# A minibinder for a ProQ/FinO family protein

The target was a betaproteobacterial protein of the ProQ/FinO family, a group known for binding RNA. Its binding site comprised helices and neighbouring loops in the N-terminal half of the chain.

Target sequence: MKPNTETALGAALKSAVQSLSKKKQTEMIADHVYSKFDVFRQFRPLALGIHESLIAALPQFDSTLISRVVANHCRKPRYVKSLARGGKRFDLANKPVGEVSAEEKKAAEQMSAPKPAPAPADAAPAEPAGDAAE

Starting binder, 86 residues: SEAFERMIRKLVETLAKAGKMSEKEAREYVDDVIAAESEEELMEIFEDFKKAMREVLDDEEAVLAVFLFKQGLRLKYRKLMRAAAQ

Predicted complex (target, then binder):
Amino acid sequence: MKPNTETALGAALKSAVQSLSKKKQTEMIADHVYSKFDVFRQFRPLALGIHESLIAALPQFDSTLISRVVANHCRKPRYVKSLARGGKRFDLANKPVGEVSAEEKKAAEQMSAPKPAPAPADAAPAEPAGDAAE
Amino acid sequence: SEAFERMIRKLVETLAKAGKMSEKEAREYVDDVIAAESEEELMEIFEDFKKAMREVLDDEEAVLAVFLFKQGLRLKYRKLMRAAAQ
Repeated sequence: MKPNTETALGAALKSAVQSLSKKKQTEMIADHVYSKFDVFRQFRPLALGIHESLIAALPQFDSTLISRVVANHCRKPRYVKSLARGGKRFDLANKPVGEVSAEEKKAAEQMSAPKPAPAPADAAPAEPAGDAAE
Repeated sequence: SEAFERMIRKLVETLAKAGKMSEKEAREYVDDVIAAESEEELMEIFEDFKKAMREVLDDEEAVLAVFLFKQGLRLKYRKLMRAAAQ
């Protein structure tokens, strides 16, 4: 393992980001993940254990924040709908490595249906619009 | 000075000190963000900044710089939206 060589510029930028909230830092990591990995941009069903693969691919980022990125992605309606369609699961290289099980597909269909009572599938409390910045 | 202005200025001055843009370019970014009056103008400035930084920064530095610039633009956007709601 090579020691990490950091420039003065890199250190200054990292310090500025680290002064931001964990929510902002998580958002930054999410932006990077979407820019780097097609499988996330395409909202394809992800390989089981994808967060471990992502932690290994992005050792510069805190593993807890990477796990939050994956959890947030998997709660999005577009991702739940992709599970409801079923089919293959894909790894970080966007290659098929498994399938969405019949049980997972059925559960996702129920979560994406417009009728059921509001389940806590969108679990994180939303910030009030505009007031949270105050 | 405005919060968005301070954030953008600090970032681009840091980049200019590191030789990643000229002092003139740094001033132009600040002036452009101050002058922007629409989301479309902000998006154009953002795309220009992203392109420019990806040409001169390594991947990790670019991720950090682009995200910090985006935060400054979001503050400006919120200011524009508050003014429009008046």

All structures and outcomes here were computed, and no binding was measured. Each design was made from the best so far, called the baseline, and compared with it. All mutations were in the binder.

## 1. Positions 71 and 74

With glutamine 71 changed to glutamate and arginine 74 to lysine, predicted binding stayed put. On binder helix 4, Glu71 replaced a hydrogen bond to target Lys24 with a salt bridge, but sat near the like-charged target Glu27. Position 74 lost its bridge to that glutamate. Gains and losses may have cancelled, and the baseline was kept.

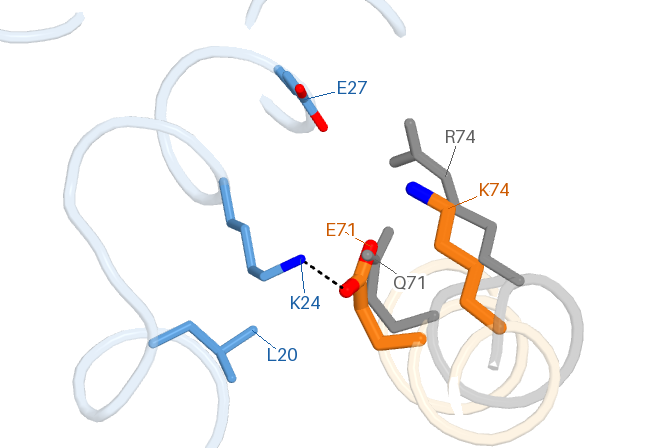
Glutamine 71 to glutamate and arginine 74 to lysine (old side chains gray, new orange), with target Lys24 and Glu27 (blue). Throughout, dashed lines are the polar contacts of just the one model drawn; the description keeps to bonds found in a majority of the models.

## 2. Positions 14, 60 and 78

The prediction for threonine 14 to isoleucine, glutamate 60 to serine and arginine 78 to serine was flat binding. On binder helix 1, Ile14 gained contact with target Leu13 while Leu15 left target Leu9, possibly an even trade. Ser60 lost target Gln60, and position 78 had no stable partner either way. None was kept.

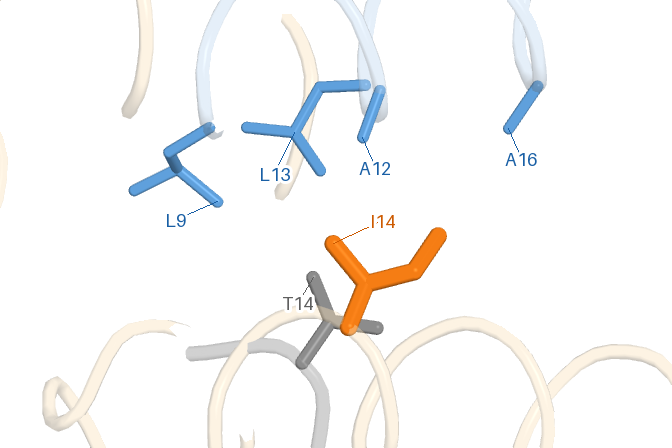
Threonine 14 to isoleucine, with target Leu9, Ala12 and Leu13.

## 3. Positions 3, 32 and 59

Alanine 3 to proline, aspartate 32 to arginine and aspartate 59 to glutamate were together modelled as affinity-enhancing. On helix 4, Asp59 had only grazed target His32; the longer Glu59 rested against it and formed a salt bridge with target Lys36. Positions 3 and 32 stayed outside the interface, so the added reach was a plausible cause, though never isolated. This became the baseline.

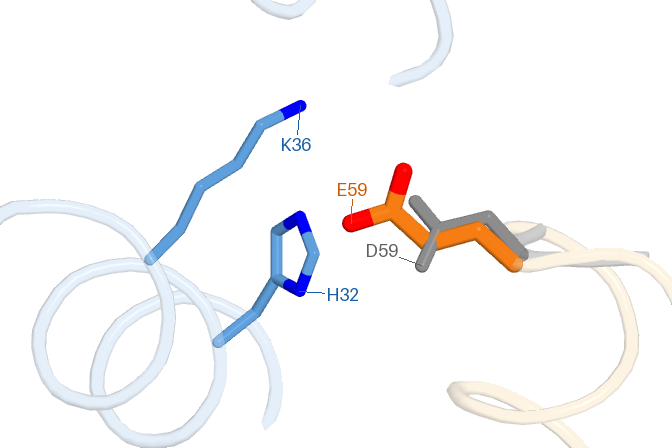
Aspartate 59 to glutamate, with target His32 and Lys36.

## 4. Position 65

Following alanine 65 to tryptophan, the target was predicted to be bound far worse than by the baseline. Ala65 on helix 4 had fitted against target Leu13. Tryptophan also reached target Leu9, but the binder shifted, and its Glu60 displaced Glu59 as the partner of target Lys36. The ring was probably too bulky.

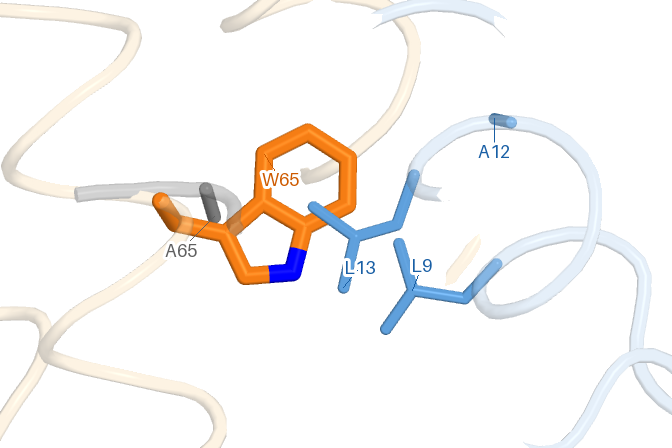
Alanine 65 to tryptophan, with target Leu9 and Leu13.

## 5. Position 70

Lysine 70 to arginine left predicted affinity diminished versus the baseline. Lys70 on helix 4 had bridged target Glu27 and Asp31, whereas arginine held only Asp31. Since the charge was unchanged, arginine's broader, flat tip may have fitted less well.

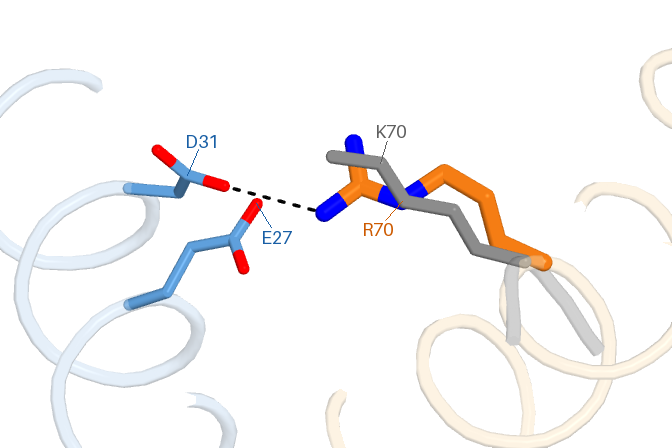
Lysine 70 to arginine, with target Glu27 and Asp31.

## 6. Position 15

When leucine 15 was changed to valine, computed binding held steady. The shorter helix 1 side chain only brushed target Leu9, which binder Lys20 also left. A new salt bridge from binder Glu60 to target Lys14 may have compensated. The baseline kept leucine.

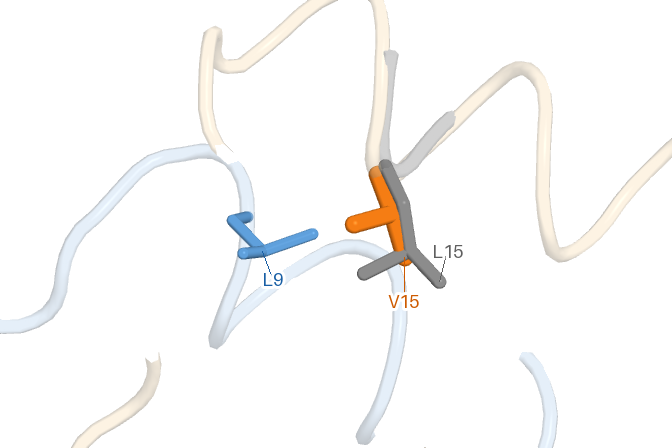
Leucine 15 to valine, with target Leu9.

## 7. Positions 51 and 64

For lysine 51 to glutamate and leucine 64 to aspartate, the computed call was weaker binding. Position 51 on helix 3 had no lasting target contact. Leu64 on helix 4 had nestled among target Leu13, Lys14, Val17 and Met28; aspartate kept only Leu13 and Val17. Placing a charge against this largely hydrophobic patch was the likelier cost.

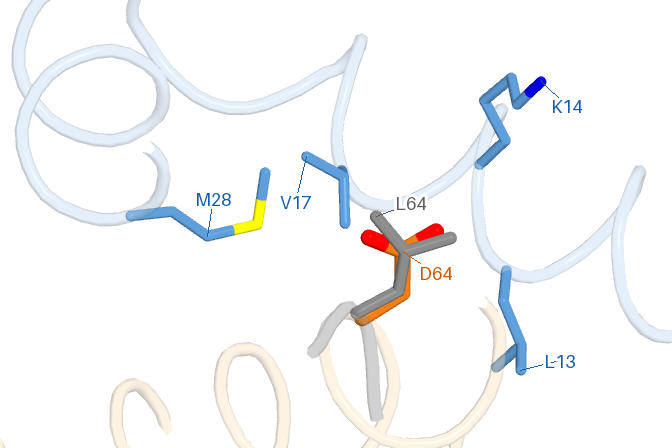
Leucine 64 to aspartate, with target Leu13, Lys14, Val17 and Met28.

## 8. Positions 67 and 74

Phenylalanine 67 to leucine with arginine 74 to tyrosine was predicted to be affinity-enhancing. Phe67 had lain against target Leu20, Lys24, Glu27 and Met28. Leucine kept Met28 and met target Phe61, as did its helix 4 neighbours Val63 and Leu64. Tyr74 gave up the salt bridge to target Glu27 but removed a positive charge near target Lys24. Either mutation could have helped, and both entered the baseline.

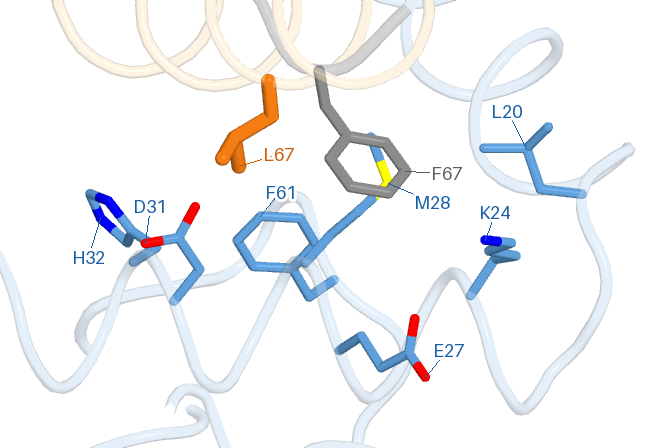
Phenylalanine 67 to leucine, with target Leu20, Lys24, Met28 and Phe61.

## 9. Positions 63 and 70

After valine 63 to phenylalanine and lysine 70 to arginine, binding was expected to be far worse than the baseline's. Phe63 met the same target residues as valine, His32 and Phe61, while salt bridges from position 70 to target Asp31 and position 59 to target Lys36 disappeared. Arginine had already been unfavourable in design 5, and crowding by the ring may have added to the loss.

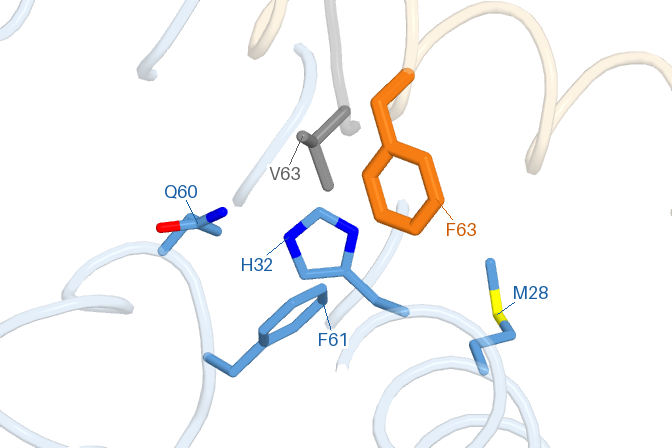
Valine 63 to phenylalanine, with target His32 and Phe61.

## 10. Position 74

Tyrosine 74 to arginine retained the baseline's predicted affinity. Tyrosine had scarcely reached target Lys24. Arginine bridged target Glu27 and Asp31, although binder Glu59 lost target Lys36. Because this reversal made little difference, Leu67 probably drove the gain in design 8. Tyr74 stayed.

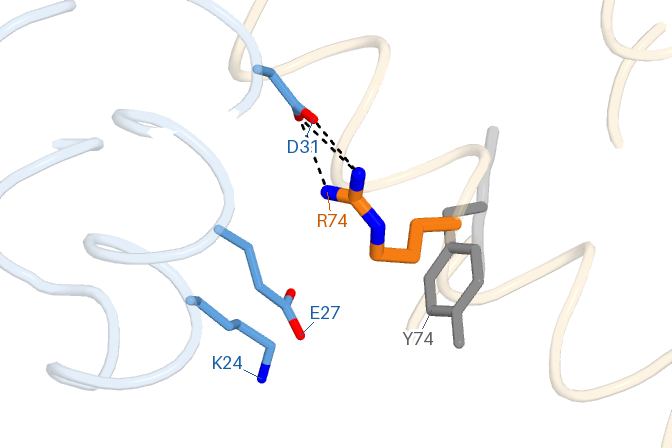
Tyrosine 74 to arginine, with target Lys24, Glu27 and Asp31.

## 11. Positions 61 and 70

With glutamate 61 changed to arginine and lysine 70 to glutamate, predicted binding went down. On helix 4, Arg61 exchanged a hydrogen bond to target Thr7 for one to the backbone of target Glu6. Glu70 lost the salt bridge to target Asp31, whose charge it now shared. Either charge reversal could have been responsible.

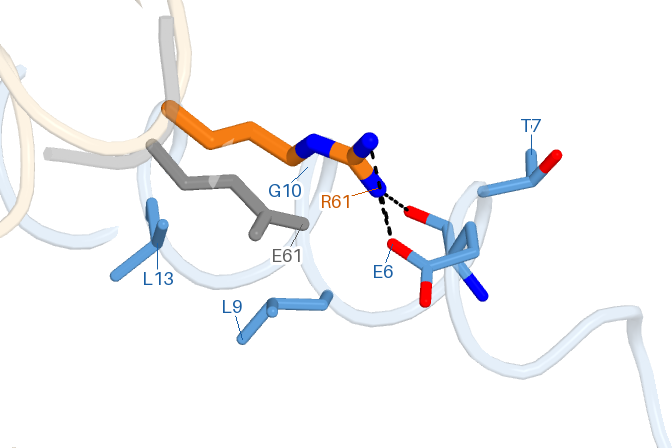
Glutamate 61 to arginine, with target Glu6, Thr7 and Leu9.

## 12. Positions 20, 67 and 68

The prediction for lysine 20 to tyrosine, leucine 67 to phenylalanine and leucine 68 to methionine was sharply lower binding. Loop position 20 still touched target Leu9, and Met68 traded target Met28 for Leu20. Phe67 returned to target Leu20 and Lys24, and both it and binder Leu64 lost target Phe61. Breaking that cluster probably contributed, but the three effects were not separated.

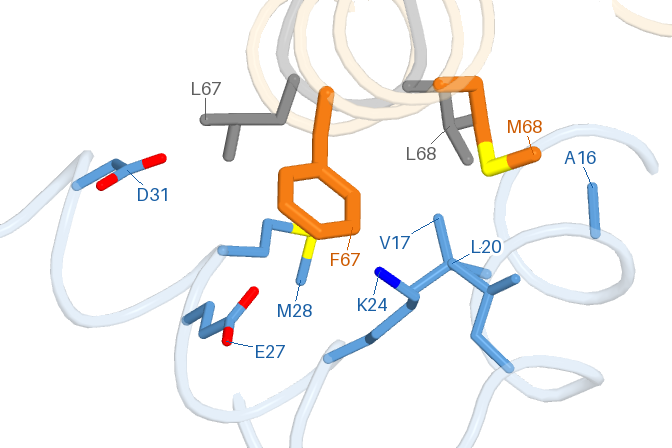
Leucine 67 to phenylalanine and leucine 68 to methionine, with target Val17, Leu20, Lys24 and Met28.

## 13. Positions 60, 64 and 71

Glutamate 60 to proline, leucine 64 to glutamate and glutamine 71 to lysine were together modelled as strongly affinity-reducing. Glu60 had touched target Pro59 and Gln60, Leu64 the patch around target Leu13 and Phe61, and Gln71 target Lys24. The variant could not be placed reliably, so its contacts offered no explanation. As in design 7, an acid at position 64 was a suspect.

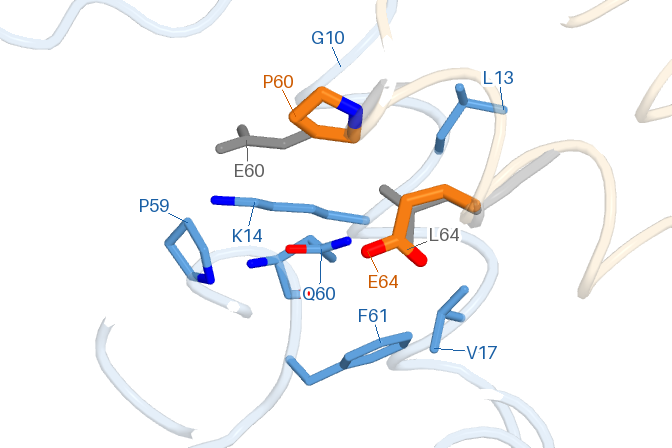
Leucine 64 to glutamate and glutamate 60 to proline, laid onto the baseline's pose, with target Leu13, Pro59, Gln60 and Phe61.

## 14. Position 68

Following leucine 68 to valine, the target was expected to be held less well than by the baseline. Leu68 on helix 4 had spanned target Ala16, Val17 and Met28, but valine reached only Ala16. It was apparently too short to cover this hydrophobic surface.

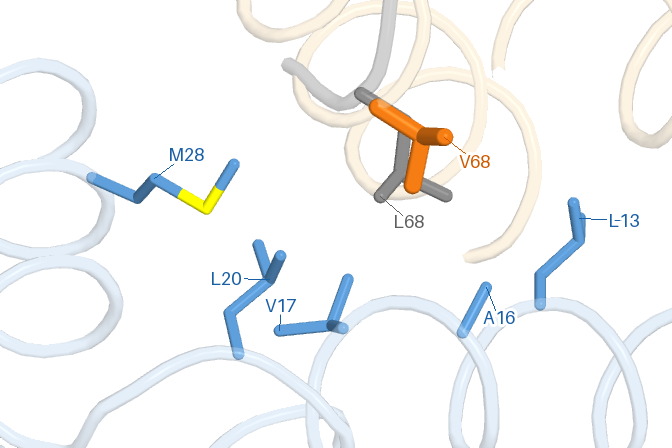
Leucine 68 to valine, with target Ala16, Val17 and Met28.

## 15. Position 67

Leucine 67 to phenylalanine left computed affinity below the baseline's. The ring again lay along target Leu20, Lys24, Glu27 and Met28, while binder positions 63, 64 and 67 all lost target Phe61. This single reversal isolated the advantage of leucine, which seemed to let helix 4 settle against that target ring.

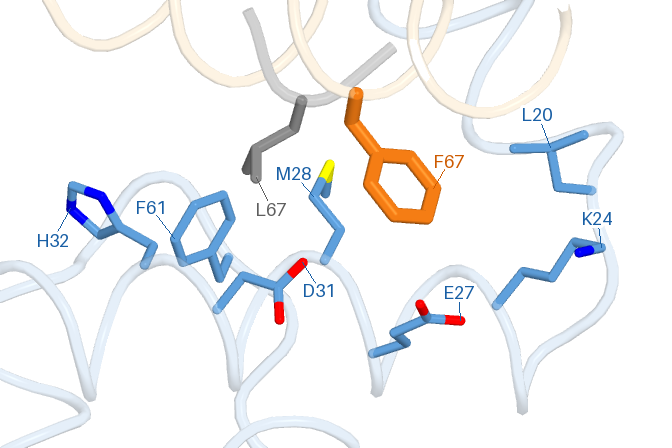
Leucine 67 to phenylalanine, with target Leu20, Lys24, Met28 and Phe61.

## 16. Position 60

When glutamate 60 was changed to tyrosine, predicted binding went up. Near the start of helix 4, Tyr60 kept the contacts with target Pro59 and Gln60 and added target Glu6 and Gly10. It also hydrogen-bonded to Glu6 and made a backbone hydrogen bond with Gln60. A ring with a polar tip plausibly suited the space between these two target loops. This became the baseline.

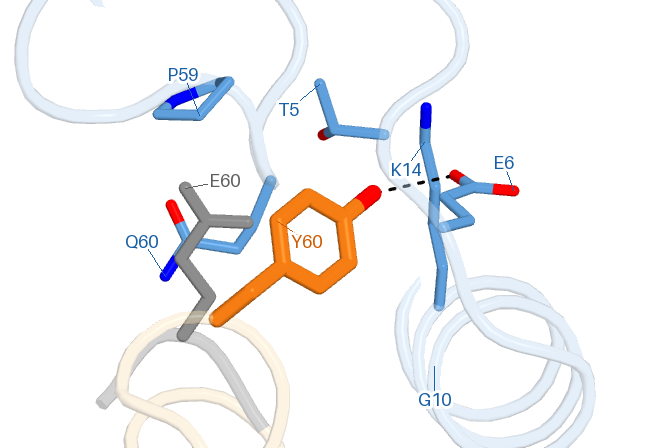
Glutamate 60 to tyrosine, with target Glu6, Gly10, Pro59 and Gln60.

## 17. Positions 57, 61 and 67

For leucine 57 to valine, glutamate 61 to tyrosine and leucine 67 to valine, the computed call was far weaker binding. Loop position 57 lost a faint contact with target Leu9, and Val67 lost target His32. Tyr61 gave up the hydrogen bond to target Thr7 and leaned on target Glu6, which binder Tyr60 released. The tyrosines may have competed, though no mutation was tested alone.

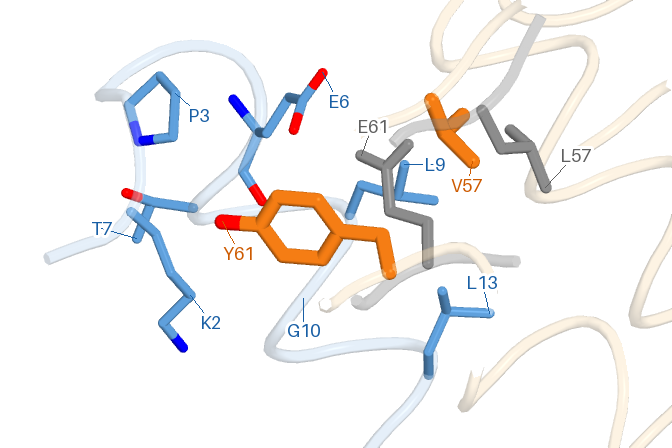
Glutamate 61 to tyrosine and leucine 57 to valine, with target Glu6, Thr7 and Leu9.

## What the target wanted

Design 16 was the best overall, with a confidently modelled interface and predicted binding far better than the start's. It carried Pro3, Arg32, Glu59, Tyr60, Leu67 and Tyr74.

Final sequence: SEPFERMIRKLVETLAKAGKMSEKEAREYVDRVIAAESEEELMEIFEDFKKAMREVLDEYEAVLAVLLFKQGLYLKYRKLMRAAAQ

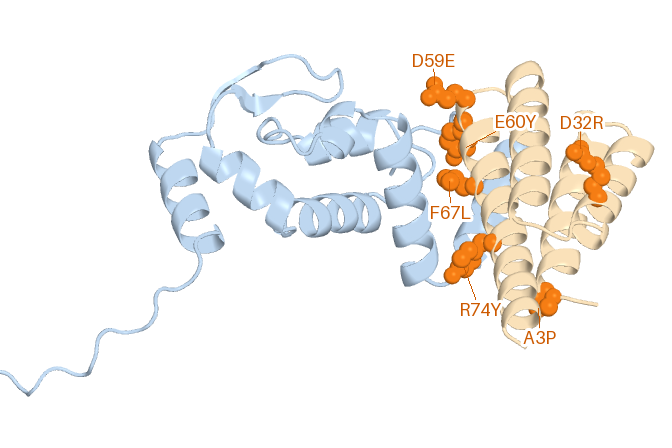
The final complex, with the target pale blue, the binder pale orange and side chains that differ from the start as orange spheres.

The predictions favoured an interface carried by binder helix 4. At its centre, leucines 64, 67 and 68 and Val63 covered the hydrophobic surface around target Leu13, Val17, Met28 and Phe61. To one side, binder Leu15, Ala18 and Lys20 gathered around target Leu9.

At the rim, the predictions favoured matched polar groups: Tyr60 with target Glu6, Glu61 with target Thr7, Glu59 with target Lys36 and Lys70 with target Asp31. Of these, only positions 60 and 70 were tested singly. Positions 15 and 74 tolerated the substitutions tried.

The predictions disfavoured tryptophan at 65, phenylalanine at 67, valine at 68 and arginine at 70. Combined mutations also cast doubt on acids at 64 or 70, a large ring at 63 and replacing Glu61. Overall, they favoured aliphatic side chains of fitting size in the core, with charges kept to its edge.